Substitutions in a nanobody against a Sinorhizobium XRE family regulator

The target is an XRE family transcriptional regulator from Sinorhizobium, and the sequence shown may be a single domain of it.

Target sequence: MNNTNTTSEVDVIIGSNIRRIREFSGVSKRGLAKAVGISWSQMKKCEDGARRISAGSLFAVARALNCSIDEFWRGIDPGEATLVLPARSDDAIMVARNFDRIPSPARRAAIANLIAALADGVALKSAAE

Starting nanobody: QWQLVESGGGLVQAGGSLRLSCTASGFTVSEVLMGWYRQTAGNEREWVALIDPGGPPLYADSVKGRFTISRDNAKNTVYLQMNSLKPEDTAVYYCTAVEPEDEDGGYHYWGQGTPVTVSS

The two are predicted to dock like this:
């Protein structure tokens, strides 16, 4: 079995949180299934973690139970976020701001070409100190 | 039988904090799905926070990050720590415990309620 434990464990946690909020809200499993537009059997499987619940159904569940959708994954280890936007140096930010203030398109193009040439020219001779 | 007694309500300025307590008798708080509802004047009760044996506490969106539910098993008591209170939090707060039922979502036992007023 590949690393589907996390996905299966996630489905169990989501289902459990839905059940806990549903029971606390006094809503029957049939009542919630009707409000979401799925069968009682499908709702039971979702709450038991035996069936994944679609994002659309999660939205409907959150509305029906008057709760934030974020509560459904409470207790799940989110892991490490992998999307990290590149940080720009202060100098790069200043260059970008000043570039945008250059009114001449021809001058902007010339400067962009110069920067590209310098970035490509790794064999540039060292300048005087 | 199952009884719940709330305490800790009162008047507090916006931005302040209160701690509500719910002491249970007739059952063990660590074994039961419990939590808090609140009711503003002229509105239906809305759930606020819940805690049970099997998972982390859960919160309504309107209070998340500001309220914390916890349990002291030795005192058979559930707490609601309310921080960064807003005038919109003014309500009567009810402790509730849910006895599970197979088909109907559970039977609710309610405390008497403890009023909380948040002045601006």
């Amino acid at each position: 079995m590949n690393n589907t434990n996390t996905t299966s464990e996630v489905d169990v946690i989501i289902g459990s949180n839905i059940r806990r909020i549903r029971e606390f809200s006094g809503v029957s499993k049939r009542g919630l299934a009707k409000a979401v537009g799925i069968s009682w059997s499908q709702m039971k499987k979702c709450e038991d973690g035996a069936r994944r619940i679609s994002a659309g159904s999660l939205f409907a569940v959150a509305r029906a139970l008057n709760c934030s959708i974020d509560e459904f994954w409470r207790g799940i280890d989110p892991g490490e976020a992998t999307l990290v936007l590149p940080a720009r140096s202060d100098d790069a930010i200043m260059v970008a701001r000043n570039f945008d203030r250059i009114p001449s398109p021809a001058r902007r193009a010339a400067i962009a070409n110069l920067i590209a040439a310098l970035a490509d020219g790794v064999a540039l001779k060292s300048a005087a100190e | 039988q199952w009884q719940l007694v709330e305490s800790g309500g009162g008047l507090v300025q916006a931005g302040g904090s209160l701690r509500l307590s719910c002491t249970a008798s007739g059952f063990t708080v660590s074994e039961v799905l419990m939590g808090w509802y609140r009711q503003t004047a002229g509105n239906e009760r809305e759930w606020v926070a819940l805690i049970d044996p099997g998972g982390p506490p859960l919160y309504a969106d309107s209070v998340k990050g500001r309220f914390t539910i916890s349990r002291d098993n030795a005192k058979n008591t559930v707490y609601l720590q309310m921080n960064s209170l807003k005038p919109e939090d003014t309500a009567v707060y009810y402790c509730t415990a849910v006895e599970p039922e197979d088909e109907d979502g559970g039977y609710h036992y309610w405390g008497q309620g403890t009023p909380v007023t948040v002045s601006s």

The site is mostly helical. One target helix presents Arg20, Ile21, Glu23 and Phe24, mixing charged and hydrophobic side chains, with Glu71 and Arg74 nearby. Residues are numbered sequentially along each chain, without an antibody numbering scheme.

Every structure and outcome here is a computed prediction, with no laboratory measurement behind it. Each mutant carries substitutions in the nanobody and is compared with the baseline, the best design so far.

1. Problem: In the nanobody's CDR2 loop, Leu58 rests against target Asn17, Arg20, Ile21, Glu71 and Arg74. What does Leu58Glu do? Solution: The mutant is predicted to bind much more weakly, and the calculation cannot place it reliably. Despite the nearby arginines, a carboxylate is probably a poor neighbor for target Ile21 and Glu71.

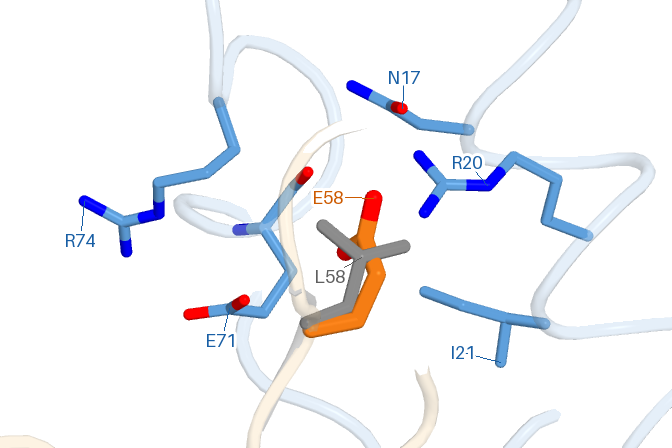
Leu58Glu laid onto the baseline's pose, with the old side chain gray, the new one orange, and target Asn17, Arg20, Ile21, Glu71 and Arg74 blue. The close-ups each come from a single predicted structure, whose polar contacts are dashed; the description keeps to bonds found in a majority of the models.

2. Problem: Gly55 in CDR2 only grazes target Arg20. How does Gly55Asp fare? Solution: It is strongly disfavored by the calculation, and no dependable complex emerges. An acid could in principle pair with arginine, but the loop may need glycine's small size or backbone freedom.

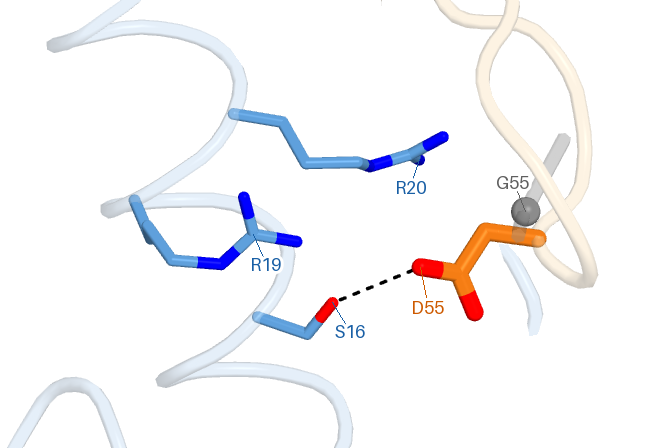
Gly55Asp with target Ser16, Arg19 and Arg20.

3. Problem: The backbone of CDR2 Tyr59 hydrogen-bonds to target Glu71, while Tyr107 in CDR3 has no lasting contact. What follows from Tyr59Phe + Tyr107Arg? Solution: The pair is predicted to bind more tightly and becomes the baseline. Phe59 keeps the backbone bond and Arg107 finds no regular partner, so the contacts do not explain the gain, and neither substitution can be credited alone.

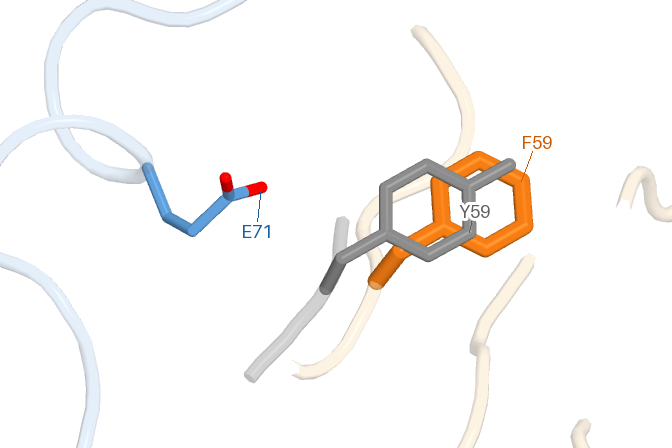
Tyr59Phe with target Glu71.

4. Problem: Leu50 in CDR2 nestles against target Arg20, Ile21 and Phe24. What happens with Leu50Phe? Solution: Predicted binding is far weaker, with no trustworthy placement on the target. Both side chains are hydrophobic, so the likely difficulty is fitting a larger, rigid ring into leucine's space.

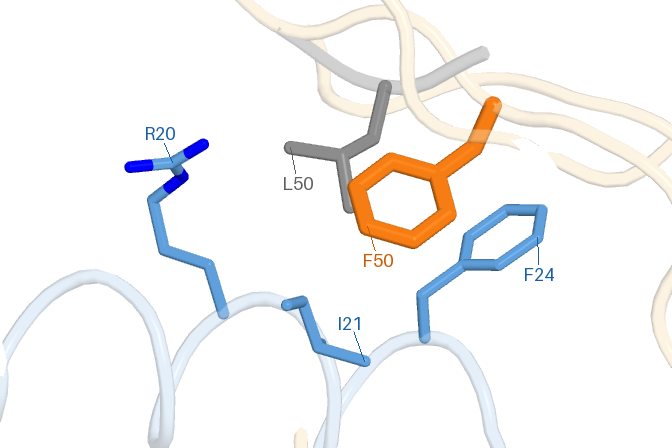
Leu50Phe with target Arg20, Ile21 and Phe24.

5. Problem: Nanobody Gly55 still sits at the fringe of target Arg20. What is the effect of Gly55Tyr? Solution: The calculation heavily disfavors it and leaves the binding geometry uncertain. An aromatic ring fares as poorly as an acid, which suggests that losing glycine matters more than the replacement's charge.

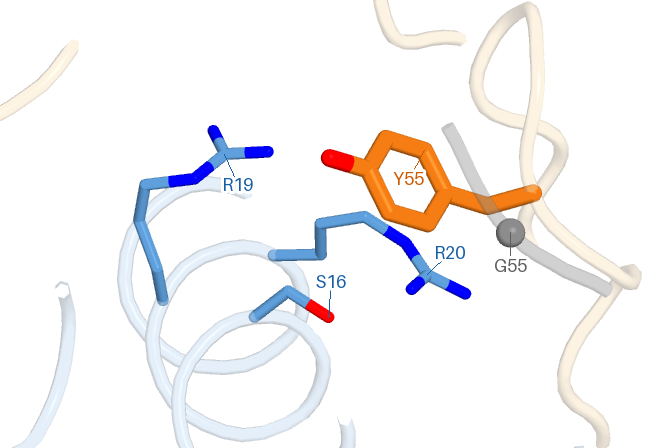
Gly55Tyr with target Ser16, Arg19 and Arg20.

6. Problem: Met34 in CDR1 makes only glancing contact with target Phe24. How does Met34Asp compare? Solution: It is predicted to bind much more weakly and yields no reliable complex. This position usually points into a nanobody's core, where a buried charge could disturb the fold.

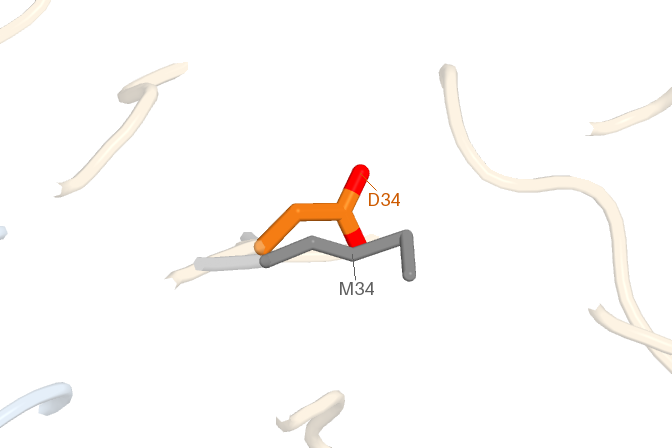
Met34Asp laid onto the baseline's pose, with no target residue near enough to draw.

7. Problem: Pro56 in CDR2 lies against target Arg74 and Gly75, and its backbone hydrogen-bonds to target Arg20. What does Pro56Tyr bring? Solution: The mutant is strongly disfavored by the calculation, which finds no convincing way to seat it. Proline's compact ring may hold the loop in a shape that tyrosine cannot maintain.

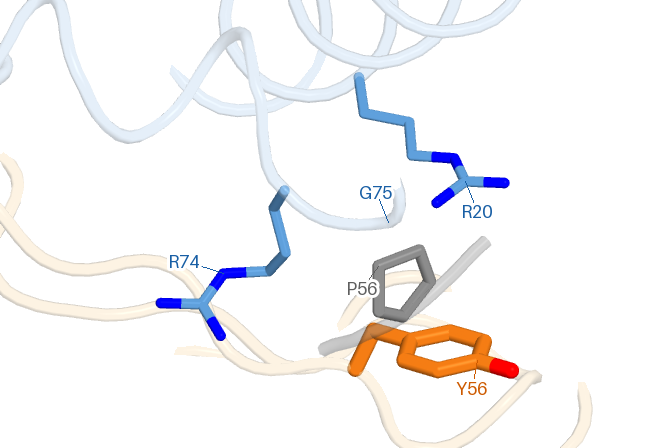
Pro56Tyr with target Arg20, Arg74 and Gly75.

8. Problem: Gly35 in CDR1 brushes target Phe24, and Gly55 in CDR2 brushes target Arg20. What about Gly35Ala + Gly55Glu? Solution: The pair is predicted to bind far more weakly, with its position unresolved. This fits the earlier Gly55 results, though either substitution could be responsible.

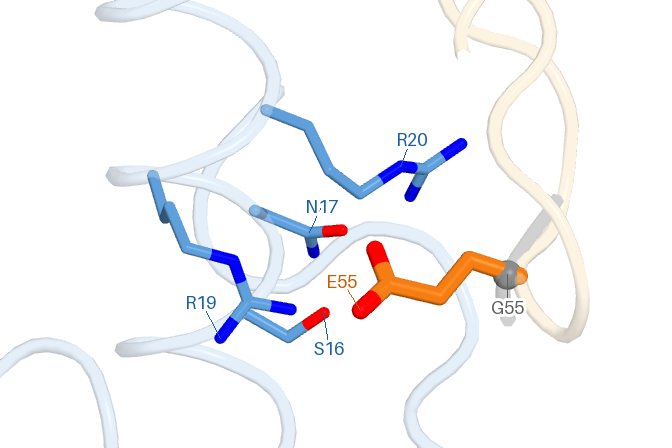
Gly55Glu laid onto the baseline's pose, with target Ser16, Asn17, Arg19 and Arg20.

9. Problem: Nanobody Leu58 lies among target Asn17, Arg20, Ile21, Glu71 and Arg74. How is Leu58Tyr received? Solution: The calculation disfavors it by a wide margin and offers no credible arrangement. With both glutamate and tyrosine faring badly, this spot seems to suit a nonpolar side chain of moderate size.

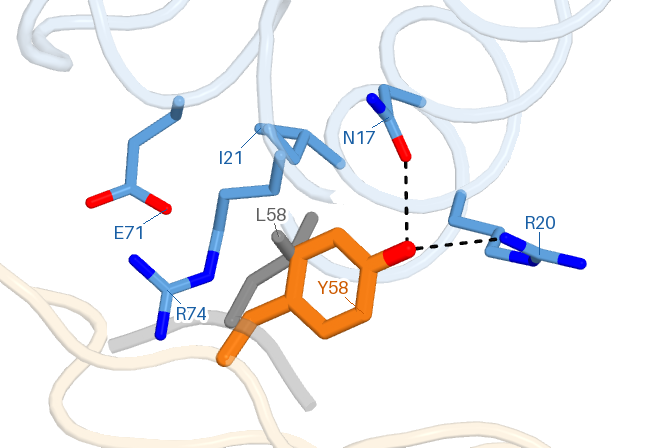
Leu58Tyr with target Asn17, Arg20, Ile21, Glu71 and Arg74.

10. Problem: Nanobody Gly35 is just within reach of target Phe24. What does Gly35Met change? Solution: The mutant is predicted to bind much more weakly and cannot be positioned with confidence. Having no side chain here may leave room for Phe24 and the nanobody residues around it.

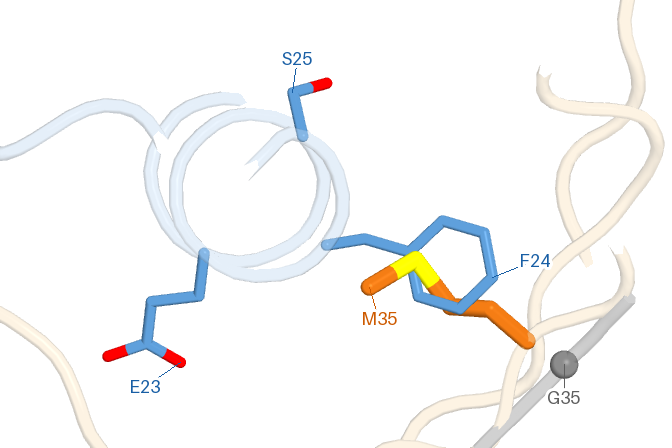
Gly35Met laid onto the baseline's pose, with target Glu23, Phe24 and Ser25.

11. Problem: In the baseline, CDR1 Leu33 leans on target Arg20, Glu23 and Phe24. Where does Leu33Met lead? Solution: It is favored by the calculation and carried forward. Met33 touches the same residues, while the nanobody's Gly55 gains a backbone hydrogen bond to Arg20 and its His108 stops packing against Phe24. The flexible, unbranched methionine may let the surfaces settle together more comfortably.

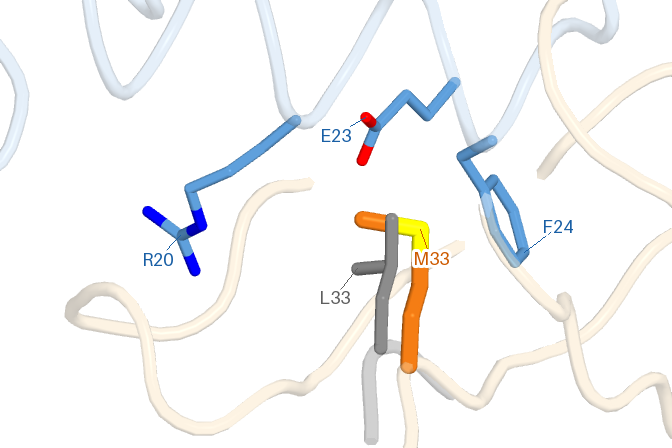
Leu33Met with target Arg20, Glu23 and Phe24.

12. Problem: Nanobody Pro56 now contacts target Arg74 and retains its backbone bond to target Arg20. What results from Pro56Gly? Solution: Predicted binding is much weaker. Gly56 keeps that bond but loses Arg74, and the nanobody also gives up Met33's contact with Glu23 and Gly55's bond to Arg20. A loop loosened by removing the ring could account for these scattered losses.

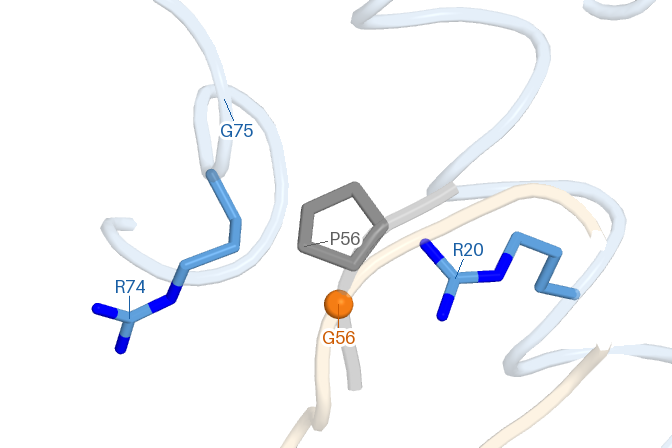
Pro56Gly with target Arg20, Arg74 and Gly75.

13. Problem: Gly54 in CDR2 skims target Ser16 and Arg20. How does Gly54Asn perform? Solution: Predicted binding is essentially unchanged, so the baseline stays. Asn54 makes the same faint contacts, suggesting room for a side chain but little for this one to do.

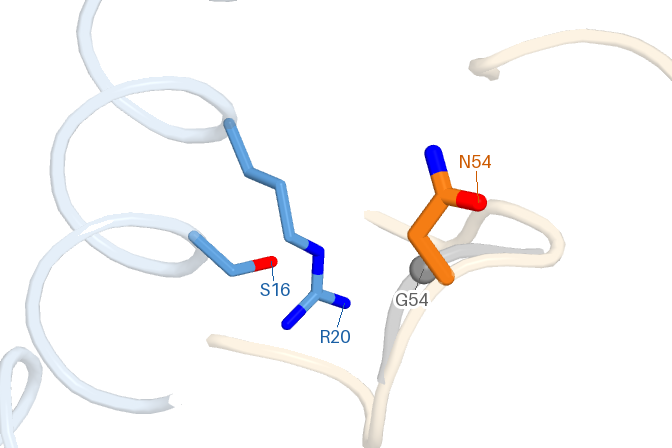
Gly54Asn with target Ser16 and Arg20.

14. Problem: Nanobody Pro56 meets target Arg20 through its backbone and also rests on target Arg74. What comes of Pro56Asp? Solution: It is sharply disfavored by the calculation, with no well-defined complex. Aromatic, minimal and acidic replacements have all fared badly, so proline's shape probably counts for more than a possible charge pair.

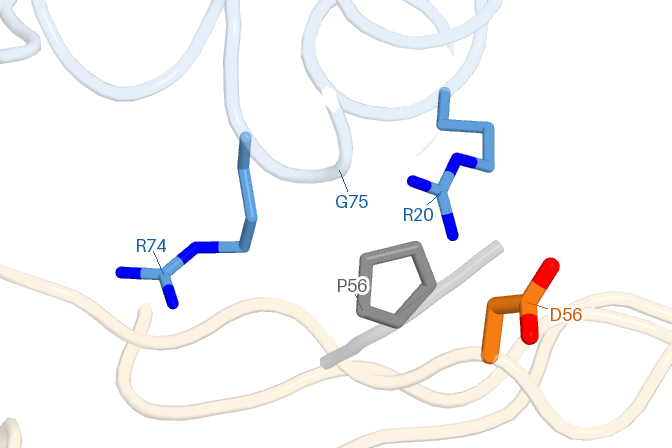
Pro56Asp with target Arg20, Arg74 and Gly75.

15. Problem: Pro100 in CDR3 has no consistent contact with the target. What does Pro100Arg do? Solution: This mutant is predicted to bind more tightly and takes over as the baseline. Arg100 forms a salt bridge with target Glu23, despite the positive target Arg19 nearby. Nanobody Glu103 gains packing and a salt bridge with target Lys44, and framework Lys64 settles against target Glu71. The new Glu23 pairing, a rearranged CDR3 or both may explain the gain.

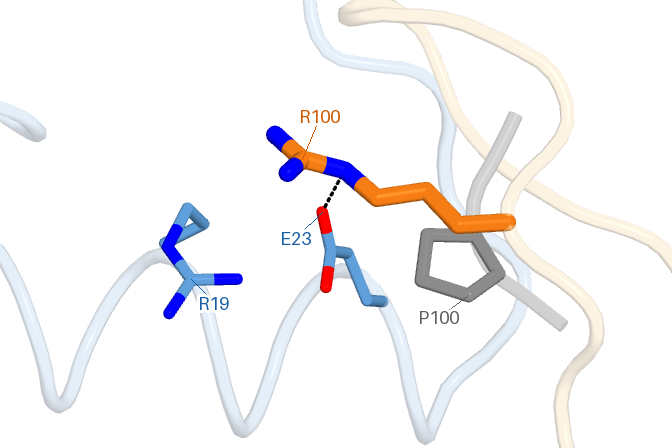
Pro100Arg with target Arg19 and Glu23.

16. Problem: Nanobody Gly54 lightly touches target Ser16 and Arg20, and the neighboring Gly55 backbone bonds to Arg20. What is the result of Gly54Asn + Gly55Tyr? Solution: The pair is predicted to bind more weakly. Asn54 holds no stable contact, and Tyr55 lies against Ser16 and Arg20 without the backbone bond. Tyrosine is the likelier cause, since on earlier baselines it was disfavored alone while Gly54Asn was neutral.

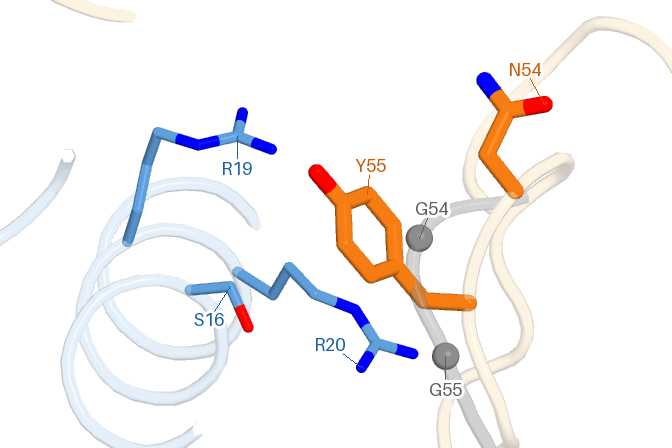
Gly54Asn + Gly55Tyr with target Ser16, Arg19 and Arg20.

17. Problem: Glu103 in CDR3 sits against target Trp40 and Lys44, forming a salt bridge with the lysine. How does Glu103Asp turn out? Solution: The calculation rates it about level, and Glu103 is retained. The shorter Asp103 only grazes target Lys29 and Trp40. Nanobody Asp104 also loses its salt bridge to target Arg30, and nanobody Lys64 its packing against target Glu71. These contacts may therefore contribute little overall.

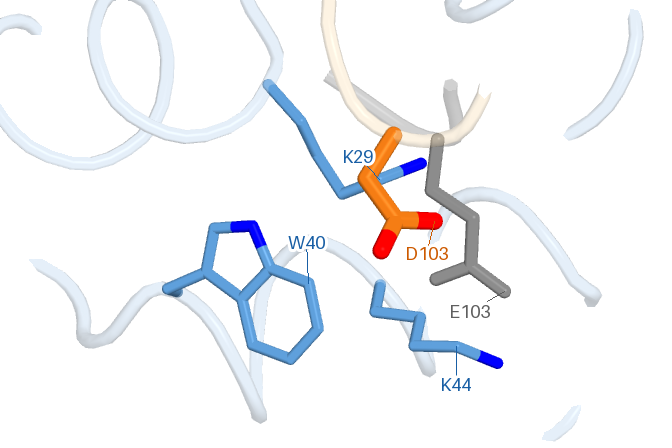
Glu103Asp with target Lys29, Trp40 and Lys44.

18. Problem: Asp52 in CDR2 presses against target Arg20 and forms a salt bridge with it. What happens with Asp52Ala? Solution: The mutant is predicted to bind far more weakly. Ala52 still touches Arg20, but the arginine loses the salt bridge, its bonds to the nanobody backbone at Gly55 and Pro56, and its contact with Leu58. Asp52 probably holds Arg20 where the rest of CDR2 can reach it.

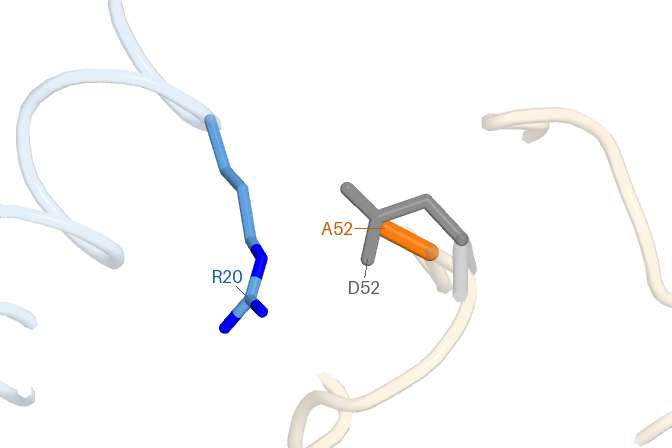
Asp52Ala with target Arg20.

The best design overall is mutant 15, which carries Leu33Met + Tyr59Phe + Pro100Arg + Tyr107Arg. It is predicted to bind much more tightly than the starting nanobody, with moderate confidence in the modelled interface.

Final nanobody: QWQLVESGGGLVQAGGSLRLSCTASGFTVSEVMMGWYRQTAGNEREWVALIDPGGPPLFADSVKGRFTISRDNAKNTVYLQMNSLKPEDTAVYYCTAVEREDEDGGRHYWGQGTPVTVSS

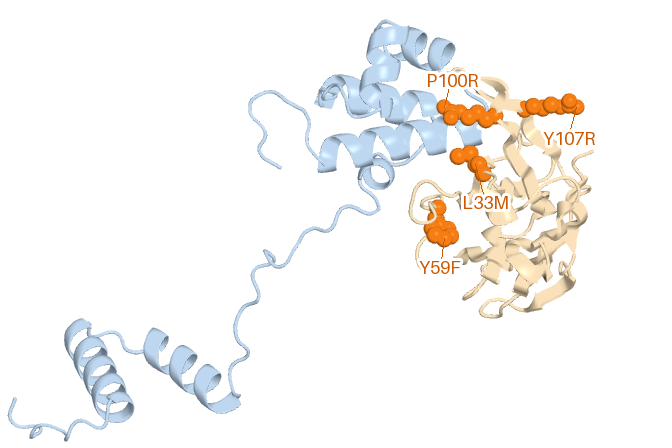
The whole final complex, with the target pale blue, the nanobody pale orange and the side chains that differ from the start as orange spheres.

What does this target want from a binder? The predictions favor a close fit around its Arg20, Ile21 and Phe24. On the nanobody, that means an acidic Asp52 to pair with Arg20, Gly55 and Pro56 to present the backbone to the same arginine, and medium-sized aliphatic side chains at Leu50 and Leu58. Nanobody Tyr37, Trp47, Thr96 and Val98 also surround Phe24, although no mutant tests them.

Around this center, the calculation prefers a flexible methionine at nanobody position 33 and an arginine at 100, within reach of target Glu23. Phe59 and Arg107 are supported only as a pair, while asparagine at 54 or aspartate at 103 makes little difference.

The predictions argue against aromatic rings at 50 or 58, an acid at 34 or 58, a bulky side chain at 35, and removing the charge at 52. They also favor leaving Gly55 and Pro56 in place, even when a nearby target arginine makes an acid look attractive.